Target, a YlbF family regulator from Eubacteriales: MDIIEKARELGKLIQQEESYIALQKAQADADADMDLQNLIGDFNMKRMSINNEASKKDKDSDKLALLNSQMREDYSKIMSNKNMIAYNEAKDAFDMVANRVLAIVQQSAEGADPETADYSTSSCSGSCSTCGGCG

Starting binder, a 92-residue minibinder: QDYRREFERILERFARESGLRSFIDELEEAFERLIRAAREGDDDDVEDAIFEIIDIVFDVFADPNGNPYAFFEFLDELWNFLERVARELREQ

Computed backbone of the complex, before any changes:
Amino acid sequence: MDIIEKARELGKLIQQEESYIALQKAQADADADMDLQNLIGDFNMKRMSINNEASKKDKDSDKLALLNSQMREDYSKIMSNKNMIAYNEAKDAFDMVANRVLAIVQQSAEGADPETADYSTSSCSGSCSTCGGCG
Amino acid sequence: QDYRREFERILERFARESGLRSFIDELEEAFERLIRAAREGDDDDVEDAIFEIIDIVFDVFADPNGNPYAFFEFLDELWNFLERVARELREQ
Repeated sequence: MDIIEKARELGKLIQQEESYIALQKAQADADADMDLQNLIGDFNMKRMSINNEASKKDKDSDKLALLNSQMREDYSKIMSNKNMIAYNEAKDAFDMVANRVLAIVQQSAEGADPETADYSTSSCSGSCSTCGGCG
Repeated sequence: QDYRREFERILERFARESGLRSFIDELEEAFERLIRAAREGDDDDVEDAIFEIIDIVFDVFADPNGNPYAFFEFLDELWNFLERVARELREQ
């Protein structure tokens, strides 16, 4: 039986999806964006600084509040970065396809009719992975 | 309560992409600390609890096989939710 061969063909088809290719490009563009990488680094440095200060017996609450505010500013800049936005959009598009395929397979394994198995779209959140997680 | 159930739904929605399920107990404990601090009006403990939740989630997504960009999308929803919960409970 060639069920394993069909699964490999499905894997190849997934990698041929326009949304998969767009996601790979969006990740490469984000990886190459030095402003984005620097912002992520800044966010992580502030997280580490908060951990260090929070572990002190005489922690400075004004310093912690400032670091937290600065970390939130870094976060806002990360989420506004054009390559971060493009990544999120590509991820959402790919997750819709991937989660639909996974749902058909899962429901078939649970006894559903493969000709009609499909996930139902729902308003769980704006994230593609969230929609898949609700299924 | 509704906040706890909403928190669990947010975590469950993203657990598939990460090892977040392994840390559910720690996250729930930190969330209960947030609830208690917000009700008591203890702004420092509220801030500490929110940061602790974010720090646990970051450690999950910082796994070498994790997706660094997916972390920030998830964090936006989570961070906004936690701040809303703290604000609403303080106003009670």

The site is a helical face of the target, with hydrophobic and aromatic residues (I40, F43, M71, Y75, I78, M84, Y87) among polar ones such as D31, Q37, R47, N51 and R72. The binder meets it mainly with helices 3 and 4. All structures and binding effects here are computed, and none is measured. Each mutant is compared with the reference, the best design so far, and swaps always refer to binder residues.

The first mutant combines F58→L, D59→N and E83→D. F58 lies against target N44 and R47, while D59 and E83 form salt bridges with target R47 and R72, respectively. Predicted binding is reduced. The leucine reaches target F43, R47 and M71, and D83 keeps its bridge, but N59 loses the other. No single swap can be blamed.

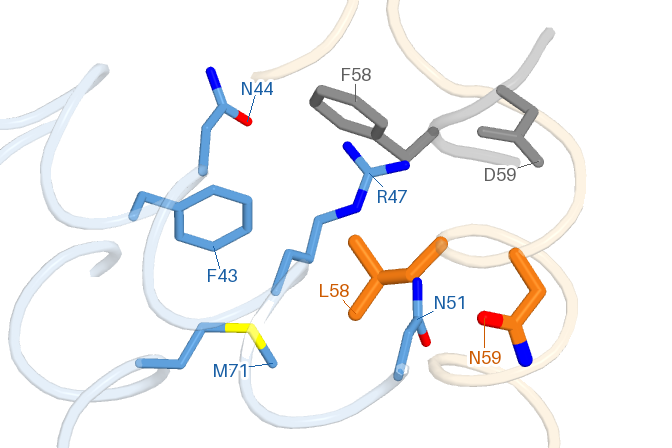
F58→L and D59→N by target F43, N44 and R47, with old side chains gray, new ones orange and target residues blue. The close-ups each come from a single predicted structure, whose polar contacts are dashed; the text counts only contacts that most of the models share.

Next come E17→L, N67→I and E77→Q. Loop residues E17 and N67 hydrogen-bond to target S129 and Y87, respectively, and E77 grazes target S125. The modelled interaction gets weaker. The binder shifts, I67 settles on target F43 and N44, and the other two make no steady contact. The lost hydrogen bonds may outweigh the new packing.

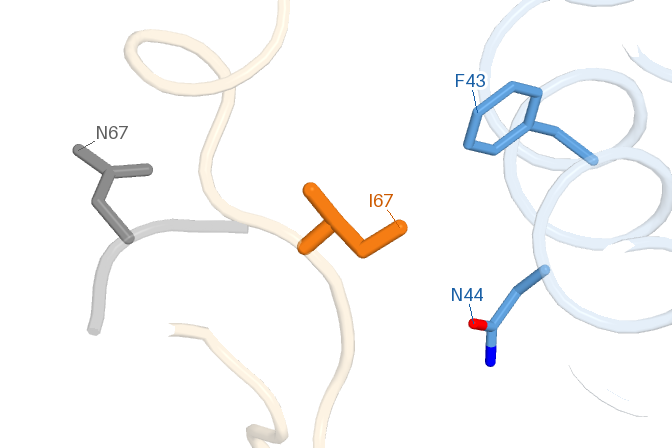
N67→I near target F43 and N44, with the old binder overlaid on the new pose.

F51→I is tested with N67→Q and E83→S. F51, on helix 3, rests on target R47, I50, N51 and M71, and the other two supply the Y87 hydrogen bond and R72 bridge. This mutant is far less likely to bind, by the model. The isoleucine retains only target I50, and both polar links go. A branched side chain probably cannot cover what a flat ring does.

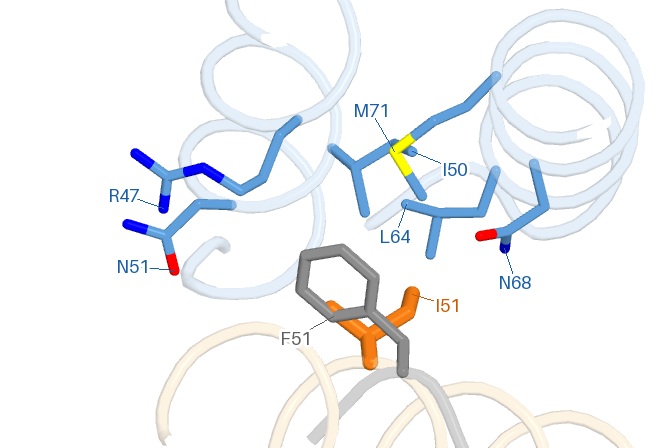
F51→I among target R47, I50, N51 and M71.

On helix 4, the swaps are Y69→M, F72→Y and E73→D. Y69 nestles among target Q27, A30, I40, M84 and Y87, hydrogen-bonding to D31 and Q37. F72 contacts target I40, F43, Y75 and I78, and E73 touches target N88 and S127. Predicted binding drops sharply. Methionine keeps some packing but none of the hydrogen bonds, a plausible cost. Y72 trades target Y75 for a hydrogen bond to N44, and D73 loses S127.

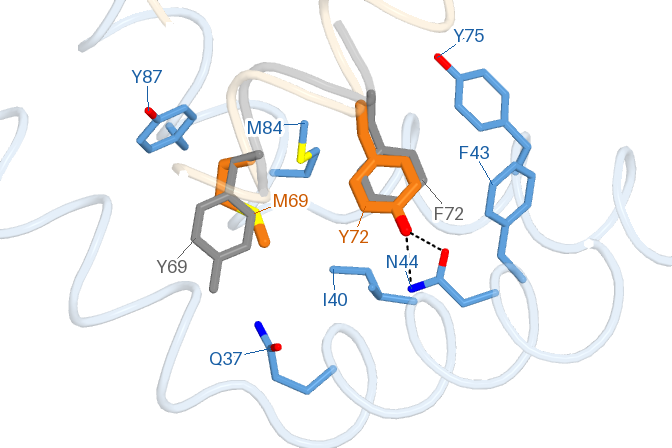
Y69→M and F72→Y with target Q37, I40, F43, N44 and Y87.

F14→A, F51→L and W79→Y shrink three aromatics. F14 touches target S127, F51 has its four-residue patch, and W79 spans target F43, M71, R72 and Y75. The model makes binding less likely. A14 has no steady partner, L51 meets only target N68, and Y79 only target R72. Leucine, like isoleucine, seems a poor substitute for the ring at 51.

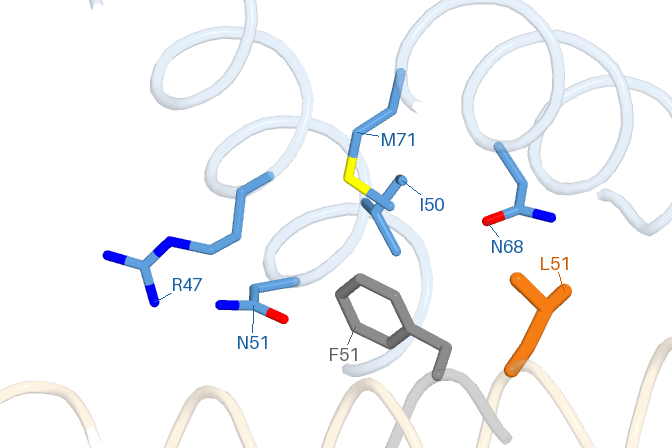
F51→L beside target R47, I50, N51, N68 and M71.

W79→Y appears again, with P68→V and F71→M. P68 has no steady contact, F71 leans on target F43, and W79 has its broad footprint. Predicted binding is improved, and all three swaps enter the reference. In a shifted pose, V68 brushes target I40, binder M71 loses contact and Y79 lies on target Y75. Target R72 gains binder E47, D48 and F51 as partners, so the repositioning may be what helps.

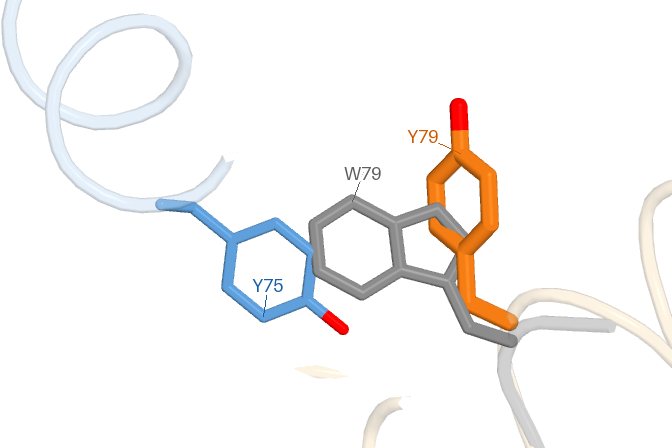
W79→Y at target Y75, with the old binder overlaid on the new pose.

Now take F51→L, D55→K and Y69→R. F51 currently sits on target M71, R72 and Y75, D55 pairs with target R47, and Y69 holds its hydrogen bonds. The modelled interaction gets much weaker. No reliable pose emerges, so reasons are guesses: lysine would face a like charge in target R47, and arginine would bring charge into a partly hydrophobic pocket.

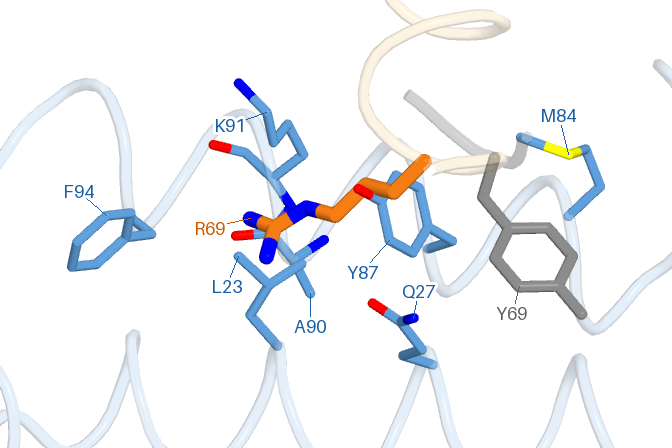
Y69→R near target Q27, M84, Y87 and K91, with the mutant overlaid on the earlier pose.

Another mutant carries F58→E, A70→I and D76→R. F58 covers target F43, N44 and R47, A70 grazes target Y87, and D76 touches target M79. Binding becomes far less likely, by the model. E58 bridges to target R47, I70 reaches K91 and R76 stays on M79, but the binder moves and sheds three partners' contacts with target R72. The new charge pair apparently does not compensate.

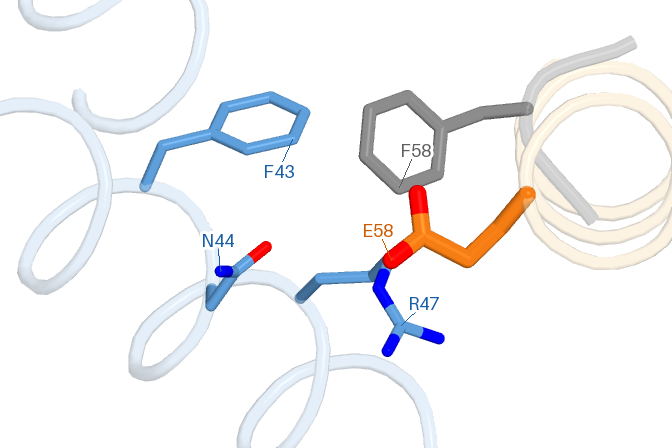
F58→E facing target F43, N44 and R47.

D59→N returns alongside A70→V and E73→L. D59 bridges to target R47, A70 hardly reaches Y87, and E73 lies on target N88 and K91, close to the like-charged D92. The modelled interaction gets stronger, making this the reference. N59 gives up the bridge, but V70 packs against target Y87, and L73 spreads over M84, Y87, N88 and K91. Added hydrophobic contact and relief of repulsion are the likely benefits.

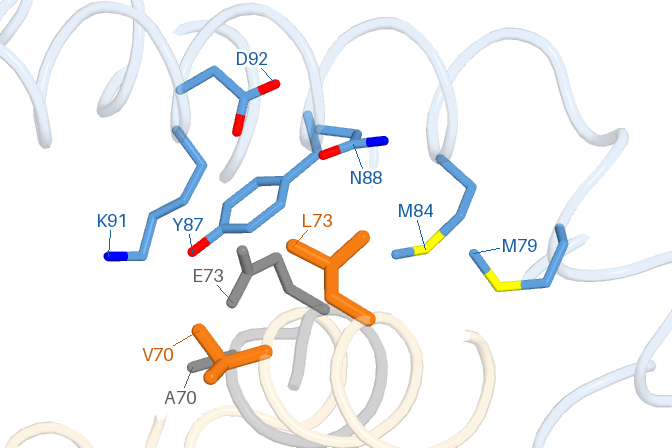
E73→L and A70→V by target M84, Y87, N88, K91 and D92.

A30→L and E52→R alter binder positions with no steady contact, and come with F58→L at target F43, N44 and R47. Predicted binding is greatly reduced. L30 and R52 remain off the interface. L58 loses target N44, and binder F51 loses R47, N51 and M71. Leucine may unsettle the neighbouring ring, though the other swaps could affect the binder's fold.

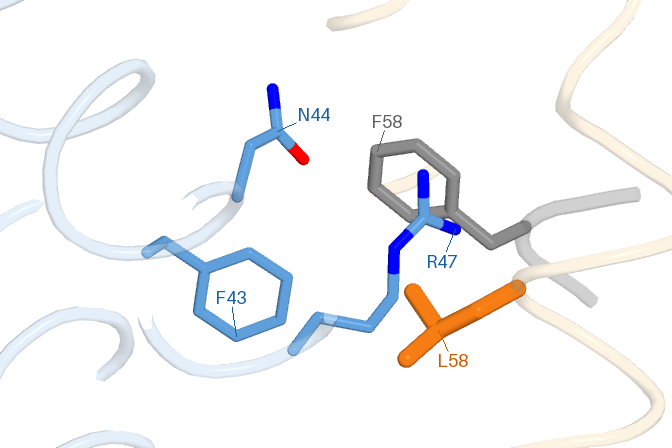
F58→L against target F43, N44 and R47.

Then come R21→S, D63→E and E83→D. Only E83 has a steady partner, through its bridge to target R72. By the model, this mutant is more likely to bind, and the reference takes all three swaps. D83 keeps the bridge and the others remain out of contact, so the contacts don't explain the gain.

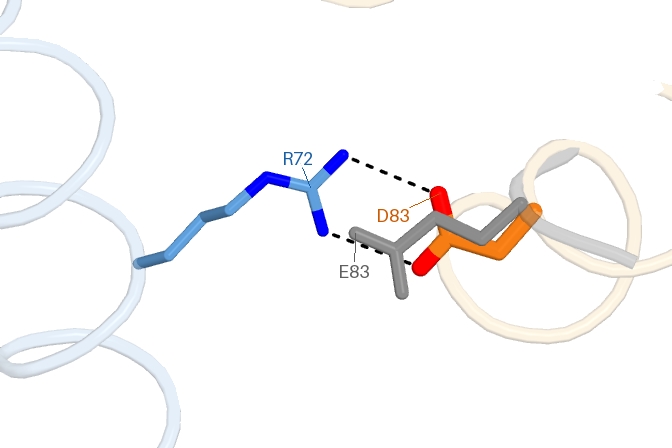
E83→D opposite target R72.

I50→A, F72→Y and D76→E follow. Binder I50 skims target R72, F72 sits among target I40, F43, I78 and M84, and D76 touches target Y75 and M79, hydrogen-bonding to the former. Predicted binding falls steeply. A50 loses contact, E76 keeps both partners, and Y72 exchanges target M84 for Y75. Its hydroxyl may suit this hydrophobic pocket poorly.

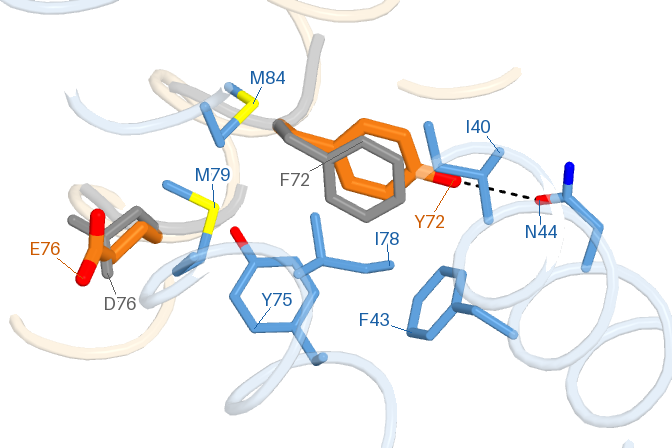
F72→Y and D76→E among target I40, F43, Y75, I78, M79 and M84.

Consider V68→W, Y69→F and Y79→G. V68 rests on target I40, Y69 hydrogen-bonds to target A30, D31 and Q37, and Y79 lies on target R72 and Y75. The modelled interaction weakens greatly. W68 stays on I40, G79 touches nothing steadily, and F69 keeps its packing without the hydrogen bonds. That suggests the hydroxyl matters, although glycine could also destabilize helix 4.

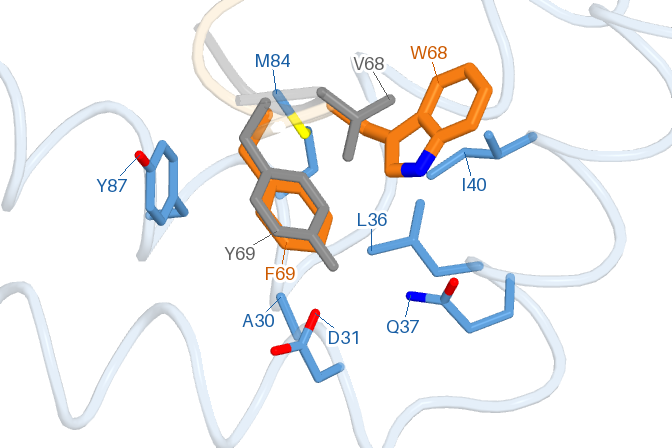
Y69→F and V68→W with target A30, D31, Q37, I40 and Y87.

E47→T, L73→P and D83→A replace the two acids bridging to target R72 and the leucine spanning target M84 to K91. The mutant is much less likely to bind, by the model. Both bridges vanish, P73 loses target M84, and the pose shifts. Proline probably distorts the helix on top of the lost charge pairing.

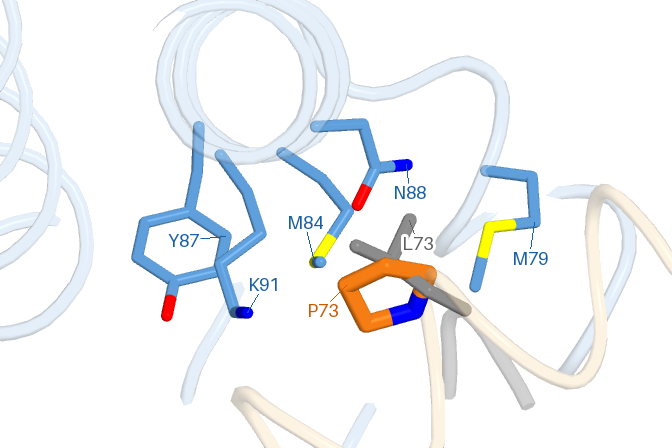
L73→P near target M84, Y87, N88 and K91.

D55→L, Y69→E and D76→W remove, respectively, links to target R47 and N51, the network around target D31, and a hydrogen bond to target Y75. Predicted binding is heavily reduced. The model finds no trustworthy pose. Glutamate near target D31 could be repelled, but any of the three might contribute.

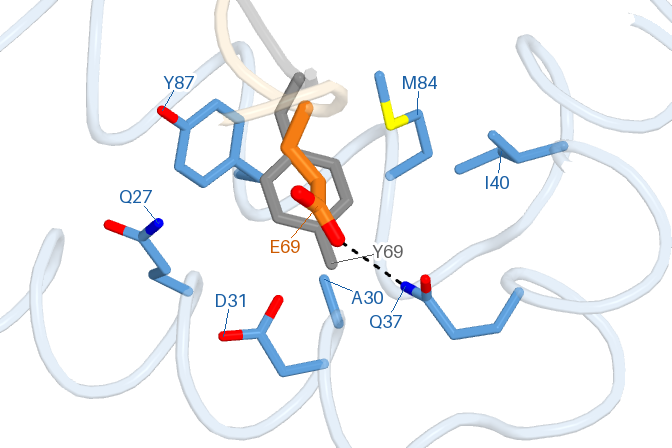
Y69→E by target Q27, A30, D31, Q37 and Y87.

With E47→D, F51→K and F72→L, the residues replaced are an acid paired with target R72 and the rings on target R47 and F43. The modelled interaction is far weaker. As the binder shifts, D47 loses its bridge, K51 barely reaches target N51, and L72 loses target F43 and I78. Lysine beside target R47 is probably unfavorable, and leucine may underfill the pocket.

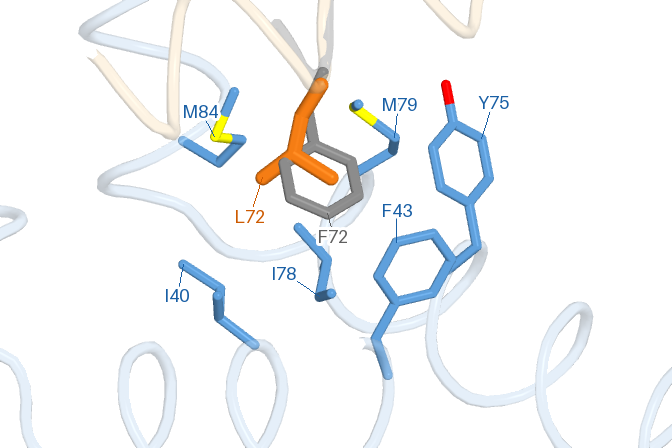
F72→L among target I40, F43, Y75, I78 and M84.

F72→Y is retried with D55→S and Y79→L. F72 occupies its hydrophobic pocket, D55 holds target R47 and N51, and Y79 covers target R72 and Y75. Predicted binding goes down. Y72 keeps all four packing partners, but S55 loses both links and L79 retains only Y75. The lost contacts with the target's arginines may matter more than the hydroxyl here.

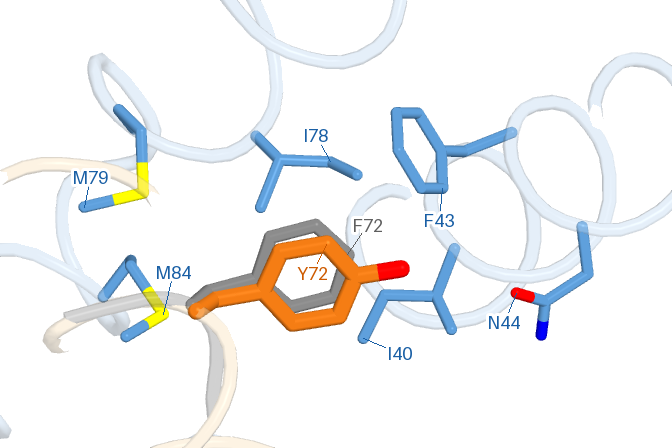
F72→Y within target I40, F43, I78 and M84.

F51→H comes with F58→N and N80→V. F51 contacts target R47, I50, N51 and M71, F58 covers target F43, N44 and R47, and N80 brushes target Y75. Predicted binding is essentially unchanged, and the reference stays. H51 preserves most of the packing and hydrogen-bonds to target N51, presumably because it too is a flat ring. N58 keeps only R47 and V80 still grazes Y75, so a ring at 58 appears dispensable in this combination.

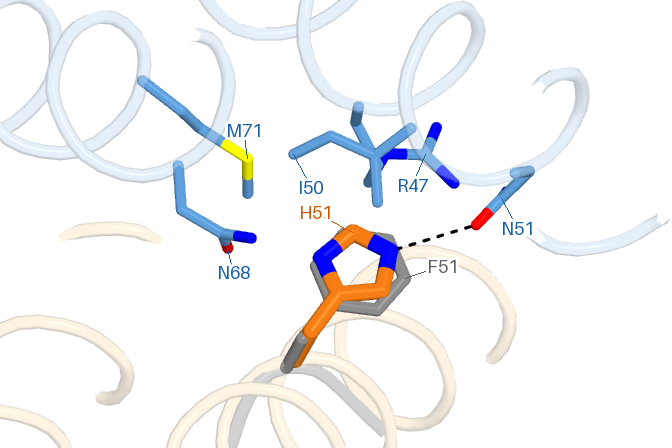
F51→H beside target R47, I50, N51 and M71.

The best design carries R21→S, D59→N, D63→E, P68→V, A70→V, F71→M, E73→L, W79→Y and E83→D. It has a confidently modelled interface and is predicted to be far more likely to bind than the start.

Final binder: QDYRREFERILERFARESGLSSFIDELEEAFERLIRAAREGDDDDVEDAIFEIIDIVFNVFAEPNGNVYVMFLFLDELYNFLDRVARELREQ

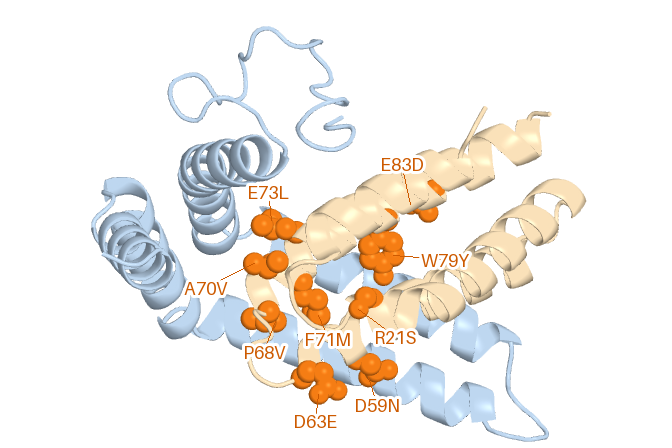
The final complex, with the target pale blue, the binder pale orange and side chains that differ from the start as orange spheres.

Since every swap comes in a group, the lessons for single positions are inferences. On binder helix 4, the predictions favor tyrosine at 69, packing on target M84 and Y87 while hydrogen-bonding to D31 and Q37, and phenylalanine at 72 for the target's I40, F43 and I78 pocket. They also favor modest hydrophobic side chains at 68, 70 and 73, and an aromatic at 79 against target Y75. On helix 3, position 51 suits a flat ring, phenylalanine or possibly histidine, while 58 takes phenylalanine but seems less strict. Acids at binder 47 and 83 complement target R72, and one at 55 complements target R47.

The predictions argue against replacing Y69 or F72, placing aliphatic residues at 51 or leucine at 58, facing target R47 with positive charge, stripping the acids from 47, 55 or 83, and putting proline or glycine in the body of helix 4.